# A nanobody against a Rhodococcus head decoration protein

A leucine on a loop of the target, ringed by aromatic side chains from the binder, was the most distinctive residue of this site. The target was a head decoration protein from an unclassified Rhodococcus, possibly a single domain of it, and the binder was a nanobody. Nothing was measured at the bench: all structures and effects on binding were computed predictions.

Target sequence: MDLNVKREDFGQDDRSWLATAHGTETARPINIDVASFAGKYPDGWIKSGYPLKKIGTRYGLRVDGDTDPIEGHLYTAVKVPAGLAVVAGALYWHGAVLTAKLPQSVNAAGQATARDIRYF

Starting nanobody: QVQLQESGGGLVQAGGSLRLSCAVSGSIFNIALMDWYRQAPGKQRELVASLDSDGGPLYADSVKGRFTITRDNAKNTVYLQMNSLKPEDTAVYYCHAQFWRSRDFFDGDYYWGQGTQVTVSS

Predicted complex (target, then binder):
Amino acid sequence: MDLNVKREDFGQDDRSWLATAHGTETARPINIDVASFAGKYPDGWIKSGYPLKKIGTRYGLRVDGDTDPIEGHLYTAVKVPAGLAVVAGALYWHGAVLTAKLPQSVNAAGQATARDIRYF
Amino acid sequence: QVQLQESGGGLVQAGGSLRLSCAVSGSIFNIALMDWYRQAPGKQRELVASLDSDGGPLYADSVKGRFTITRDNAKNTVYLQMNSLKPEDTAVYYCHAQFWRSRDFFDGDYYWGQGTQVTVSS
């Protein structure tokens, strides 16, 4: 069904933070620590683009000041049904990101921690 | 089209063991997550154990070292082995699965089992 349904037709996912389509085909499945996103999904959805760090075997929200490196950015918006502590998502680990379009800013120190992401 | 069927609940004395099973209709190779949750009367549902196709298990602190989650792909079944049971483990246990809807990771389908009662008497 891929070409007959645009990604934006599935709801509130705004991927304008992607600078190019480069790297999107290598996005990896990950498990998301829902608690790290407290207050970030008032409509039931975690927006794509949030910077992610590793939390044990899961991934969670990285904020400026964290010592953990940015492993990548959340590739697609993720629905968070009530009562779930973990949800599956995808990691955009390689590519280019428009910093002004991110749902949460990443300062220069944070940008420097990302091994395979170029920030514009 | 995906159905989750729990079994293995029941009454057990403290210190005893139970093994819960969750049979999944359909292919489990598309499963993003398989989880066990529990809900005691008057309490919020809480995560007990989680297992994905590629990652190691995750456990709630209250069950670490006592419970083990495993998957048998040949039988399309996920198990929760519960040892050293305590009265506070009494709850309805729910199997939960998240499936990928597409290769673009654009949304997932979420499925709950009907629940199976575990009662641990003192």

Numbering runs sequentially along each chain and follows no antibody scheme. The leucine was target L84, surrounded by the binder's Y37, H96, Y110 and W112. Beside it, a target strand spanning V86 to A88 met the binder's L33 and Q98. Every replacement was made in the binder, and each design was compared with the parent sequence, meaning the best one up to that point.

## Design 1: L33V

L33V appeared, in the model, to impair binding severely. In the parent, this CDR1 leucine rested against target N31, V86, V87 and A88, a mostly nonpolar strand surface. The variant could not be placed reliably on the target. Valine is shorter and branches closer to the backbone, so it may have failed to fill the same space.

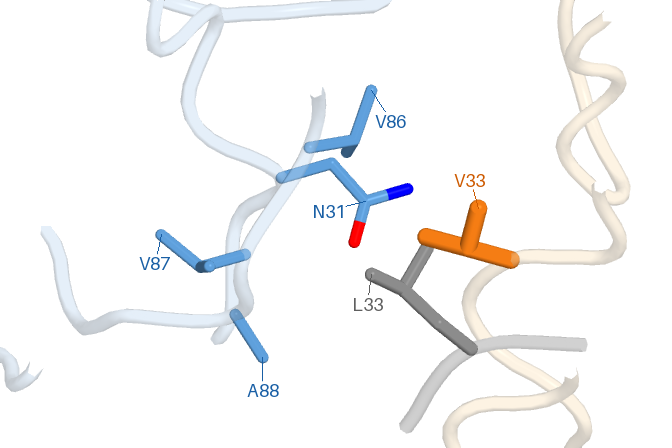
L33V beside target N31, V86, V87 and A88, with the old side chain gray, the new one orange and target residues blue. Here and below, any dashes link polar atoms that lie close in one sampled model; only those that persist from model to model count as bonds in the text.

## Design 2: L58I

With L58I, the predicted interaction was essentially undisturbed. The CDR2 leucine had leaned on target R58, and isoleucine touched both R58 and target T57, while binder L33 lost contact with target N31. Exchanging one hydrocarbon for another apparently offered the arginine nothing new. The parent sequence was kept.

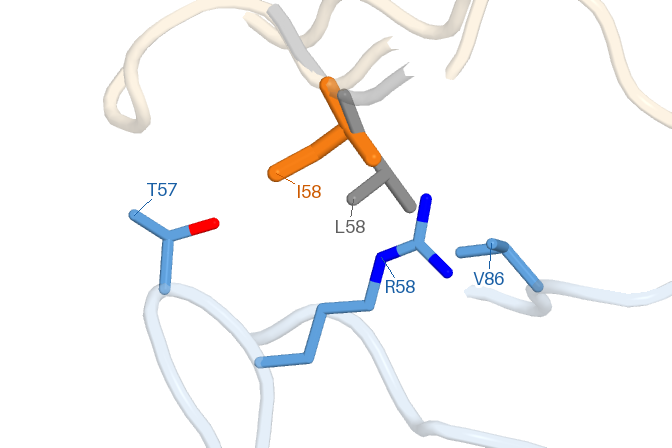
L58I near target T57, R58 and V86.

## Design 3: F106Y and Y110R

Once F106Y and Y110R were made, the binder was expected to bind the target less well. In the parent's CDR3, F106 lay against target F10, while Y110 covered target P81 and L84 and hydrogen-bonded to the K79 backbone. The variant had no dependable pose. Arginine seemed a poor match for a nonpolar patch next to a lysine, but the two effects could not be separated.

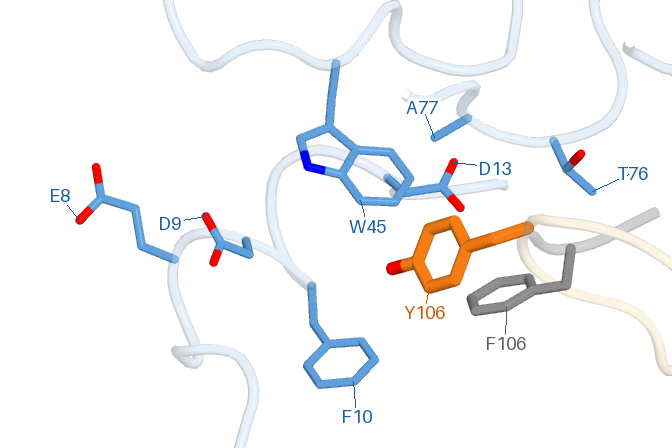
F106Y among target residues including F10, W45, T76 and A77.

## Design 4: L58E

The L58E variant was predicted to bind more avidly than the parent sequence. Where the CDR2 leucine had only touched target R58, glutamate kept that contact, added a salt bridge to it and hydrogen-bonded to target T57. Binder Y110 also gained contact with target K79. A carboxylate probably suited this polar, positive spot in a way that neither leucine nor isoleucine could. This design became the parent sequence.

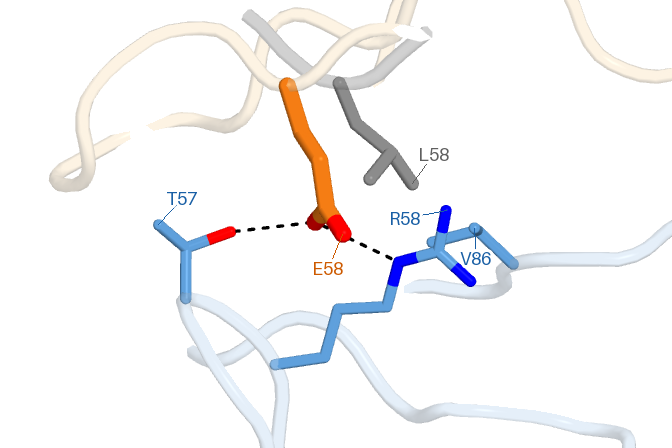
L58E with target T57, R58 and V86.

## Design 5: L33Y and W100M

The variant carrying L33Y and W100M probably bound far less strongly, according to the model. In the new parent, L33 sat on target V86 and V87, and W100 in CDR3 only grazed target P29. No trustworthy pose emerged for the variant. A tyrosine might have crowded the valines, although a cost from losing the tryptophan could not be excluded.

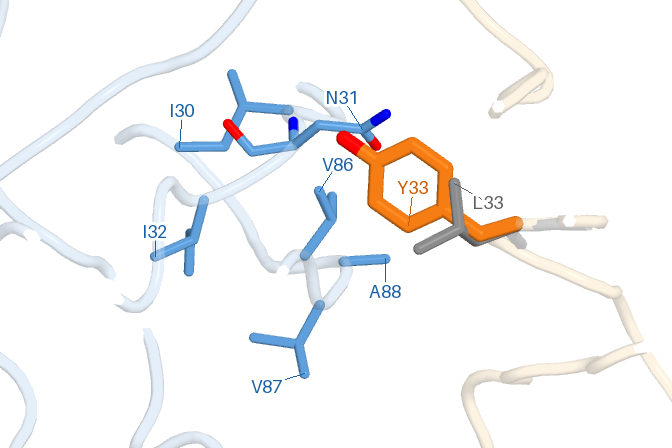
L33Y laid onto the earlier design's pose, near target N31, V86, V87 and A88.

## Design 6: L33V and F106L

With L33V and F106L in place, predicted binding was much worse. L33 had contacted target V86 and V87, and F106 in CDR3 had contacted target T76, but the variant's placement was uncertain. L33V alone had caused a large drop in design 1, so it plausibly did so again, leaving the effect of F106L unknown.

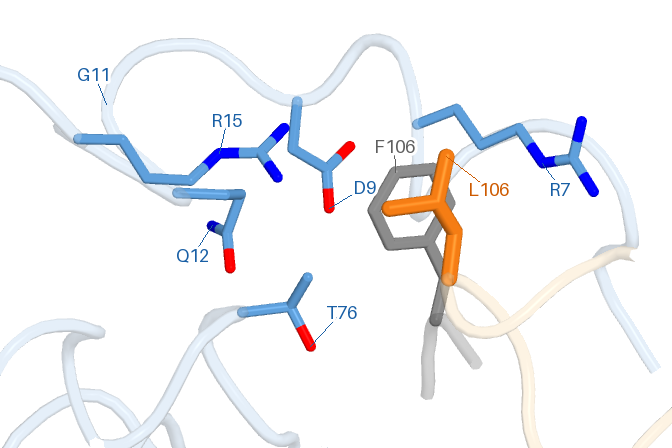
F106L near target D9, G11, Q12, R15 and T76.

## Design 7: F105L and F106Y

F105L and F106Y together appeared to have little effect on modelled binding. Binder position 105 gave up its contacts with target P29 and A90, and the leucine instead made a backbone hydrogen bond to target T76. Tyrosine at 106 lay against T76 as phenylalanine had. This part of CDR3 seemed adaptable, which cast more suspicion on Y110R in design 3. The parent sequence was unchanged.

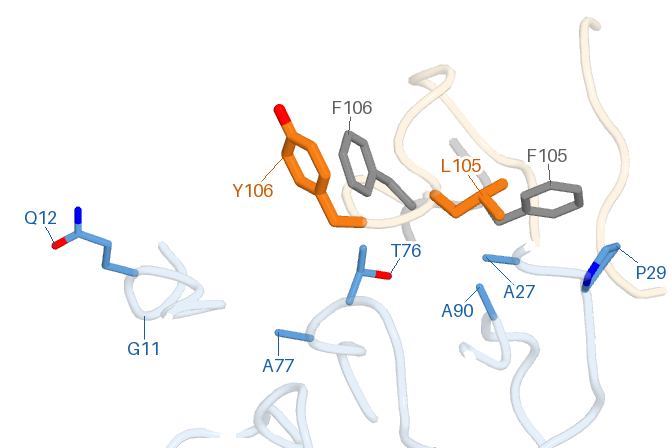
F105L and F106Y near target P29, T76, A77 and A90.

## Design 8: L33M and R101G

Due to L33M and R101G, the computed interaction was undermined. Methionine kept the leucine's contacts with target V86 and V87. R101 in CDR3 had only brushed target E8 and F10, glycine made no lasting contact, and binder W100 settled against target P29. The contacts did not clearly explain the loss; a looser methionine fit or a more flexible loop might have contributed.

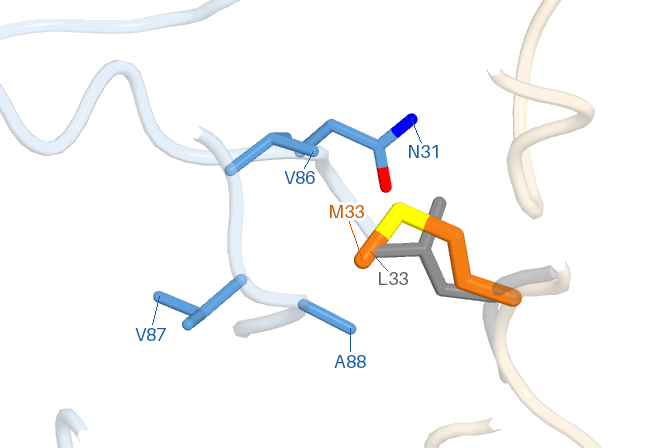
L33M facing target N31, V86, V87 and A88.

## Design 9: Y110L

When Y110L was made, the binder was predicted to bind far worse. The CDR3 tyrosine had spread across target K79, P81 and L84 and hydrogen-bonded to the K79 backbone. With leucine, the complex could not be modelled with confidence. The replacement removed both the flat ring and its hydroxyl, and a smaller aliphatic side chain was evidently no substitute.

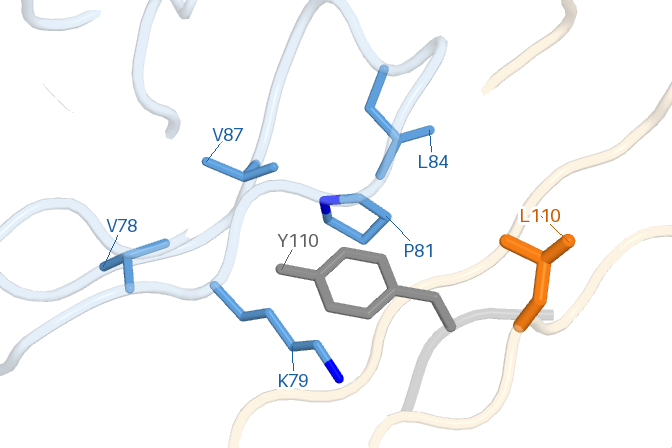
Y110L near target V78, K79, P81, L84 and V87.

## Design 10: D107E

The D107E variant was expected to bind about as well as the parent sequence. This CDR3 aspartate made only glancing contact with target W45 and K79, and glutamate found no steady partner. Lengthening an acid at the rim of the interface seemed to matter little, and the replacement was not kept.

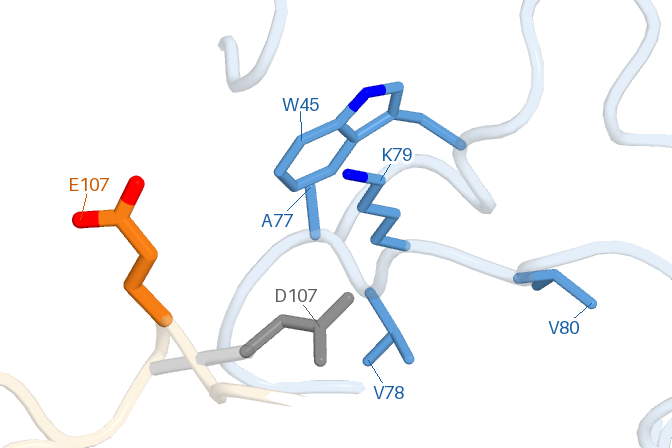
D107E near target W45, A77, V78, K79 and V80.

## Design 11: D35N

The D35N variant probably bound much less strongly, going by the prediction. D35 in CDR1 scarcely reached target V86, yet the asparagine variant had no reliable pose. So slight a contact did not account for the result. The two side chains are similar in size, so the charge or hydrogen-bonding pattern may have mattered, perhaps within the nanobody itself.

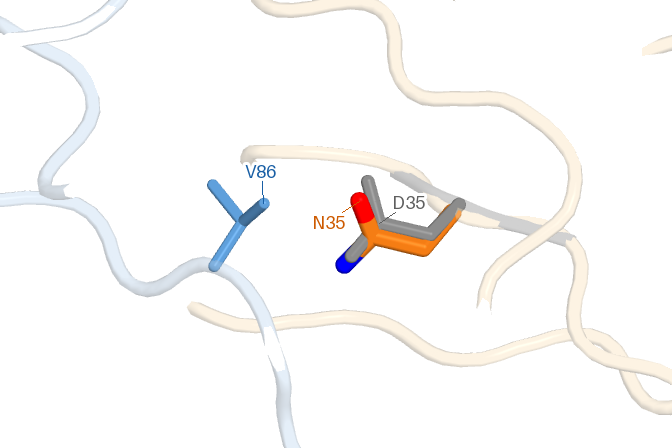
D35N laid onto the earlier design's pose, beside target V86.

## Design 12: P57T and Y110F

With P57T and Y110F in place, the binder was predicted to bind the target far better. Binder position 57, in CDR2, made no persistent target contact as either proline or threonine. F110 still covered target K79, P81 and L84 but lacked the tyrosine's hydrogen bond, and the overall pose shifted.

Set against Y110L, this suggested that the ring mattered and the hydroxyl was dispensable. Removing the proline may also have let the backbone beside binder E58 adjust. Neither replacement was tried alone, so neither could take the credit. Both were carried into the new parent sequence.

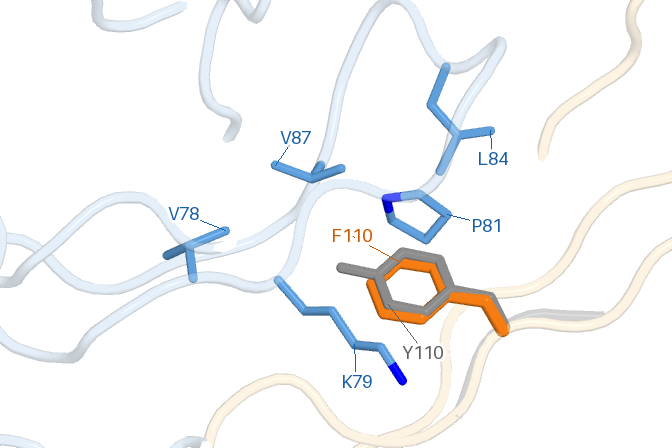
Y110F with target V78, K79, P81, L84 and V87.

## Design 13: L33R

L33R appeared to impair predicted binding heavily. Arginine retained the CDR1 leucine's contacts with target V86 and V87 and even added a hydrogen bond to target N31. That bond probably could not repay the cost of putting a long, charged side chain against the valines. Together with the other variants here, this pointed to a close fit for leucine's size and shape.

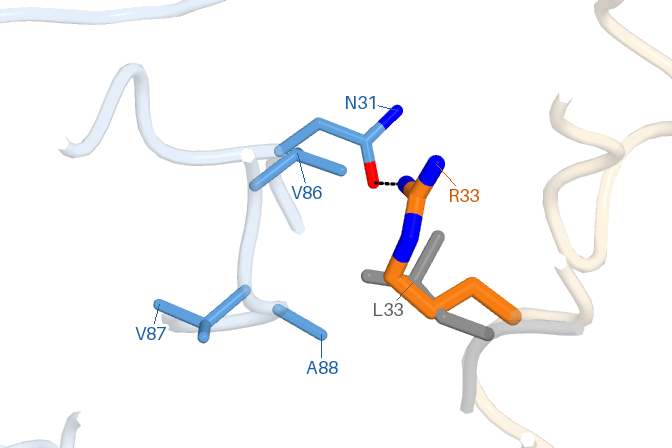
L33R with target N31, V86, V87 and A88.

## Design 14: D54R and D107E

After D54R and D107E, the modelled interaction was largely undisturbed. D54 in CDR2 had skimmed target P29, whereas arginine lay against it and hydrogen-bonded to its backbone. Binder position 107 traded a faint contact with target K79 for a firmer one with target W45. These peripheral contacts brought no clear gain, and the parent sequence stood.

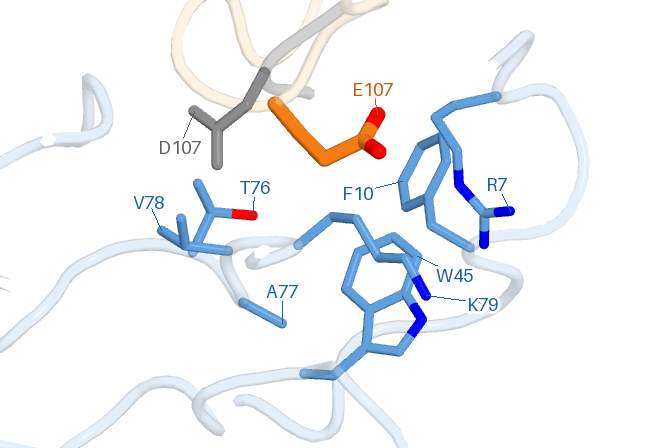
D107E among target residues including F10, W45, T76 and K79.

## Design 15: D107E

When D107E was made alone in this parent, the binder was expected to bind about equally well. The aspartate's light touch on target K79 gave way to an equally light one on target Q12. The glutamate's inconsistent partners across designs suggested that it had no fixed role, and it was again left out.

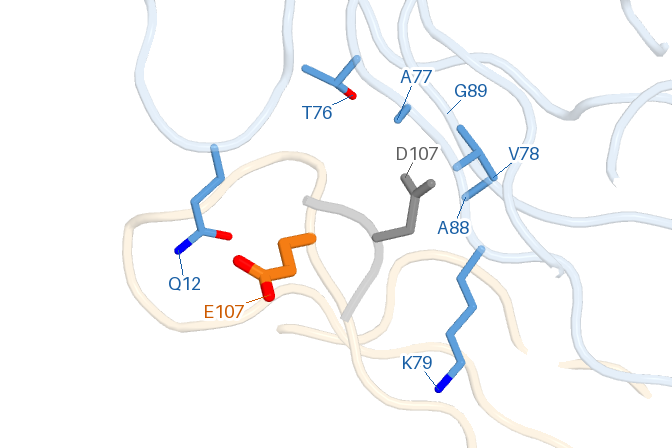
D107E near target Q12, T76, A77 and K79.

## Design 16: F105Y

The F105Y variant was predicted to bind about as avidly as the parent sequence. F105 in CDR3 had rested on target F10, while tyrosine held no stable contact. That aromatic pairing therefore seemed to contribute little. The parent sequence was retained.

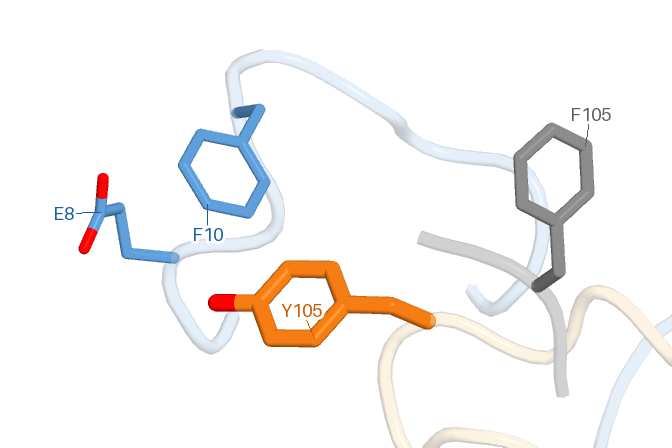
F105Y near target E8 and F10, with the old binder laid onto the new pose.

## Design 17: H96Y and R103K

The variant with H96Y and R103K probably bound far less strongly in the model. Within CDR3, H96 had pressed against target L84, whereas R103 had no regular target contact. The variant gave no credible pose. A larger ring in the crowded space around L84 was the likelier cause, though neither replacement was isolated.

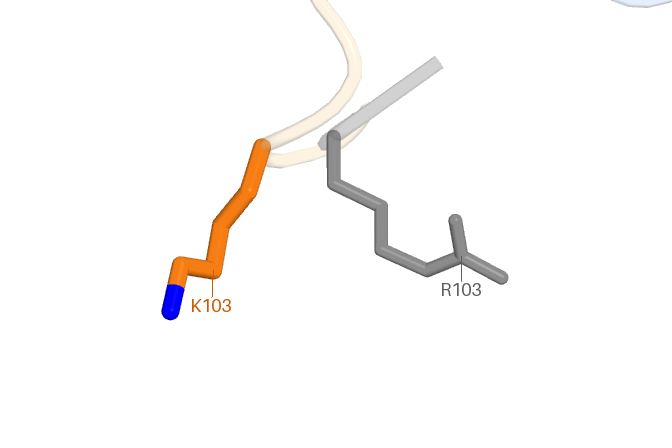
R103K laid onto the earlier design's pose, with no target residue close enough to be drawn.

## What the target wanted

The best sequence was design 12, carrying P57T, L58E and Y110F. It was predicted to bind far better than the starting nanobody, with a moderately confident interface.

Final nanobody: QVQLQESGGGLVQAGGSLRLSCAVSGSIFNIALMDWYRQAPGKQRELVASLDSDGGTEYADSVKGRFTITRDNAKNTVYLQMNSLKPEDTAVYYCHAQFWRSRDFFDGDFYWGQGTQVTVSS

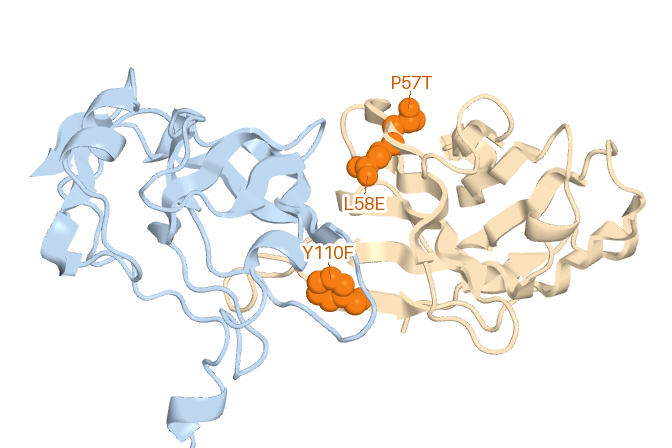
The final complex, with the target pale blue, the binder pale orange and side chains that differ from the start as orange spheres.

The predictions favored enclosing target L84 with the binder's Y37, H96, F110 and W112. Position 110 did best with an aromatic ring spanning target K79, P81 and L84, and the top design paired phenylalanine there with threonine at binder position 57. They also favored leucine at binder position 33 against target V86 and V87, and glutamate at binder position 58 to meet target R58 and T57.

Other contacts persisted but were never tested by replacement. Binder Y37 and Q98 hydrogen-bonded to the backbone of target A85 and A88, respectively, binder L47 rested on A85, and binder D52 met target N31.

The predictions argued against shrinking L33 or giving it a charge, against leucine at 110, and against turning D35 into asparagine. Methionine or tyrosine at 33, tyrosine at 96 and arginine at 110 were also suspect, though seen only in paired replacements. Binder positions 54 and 105 to 107 tolerated some changes without a clear predicted gain.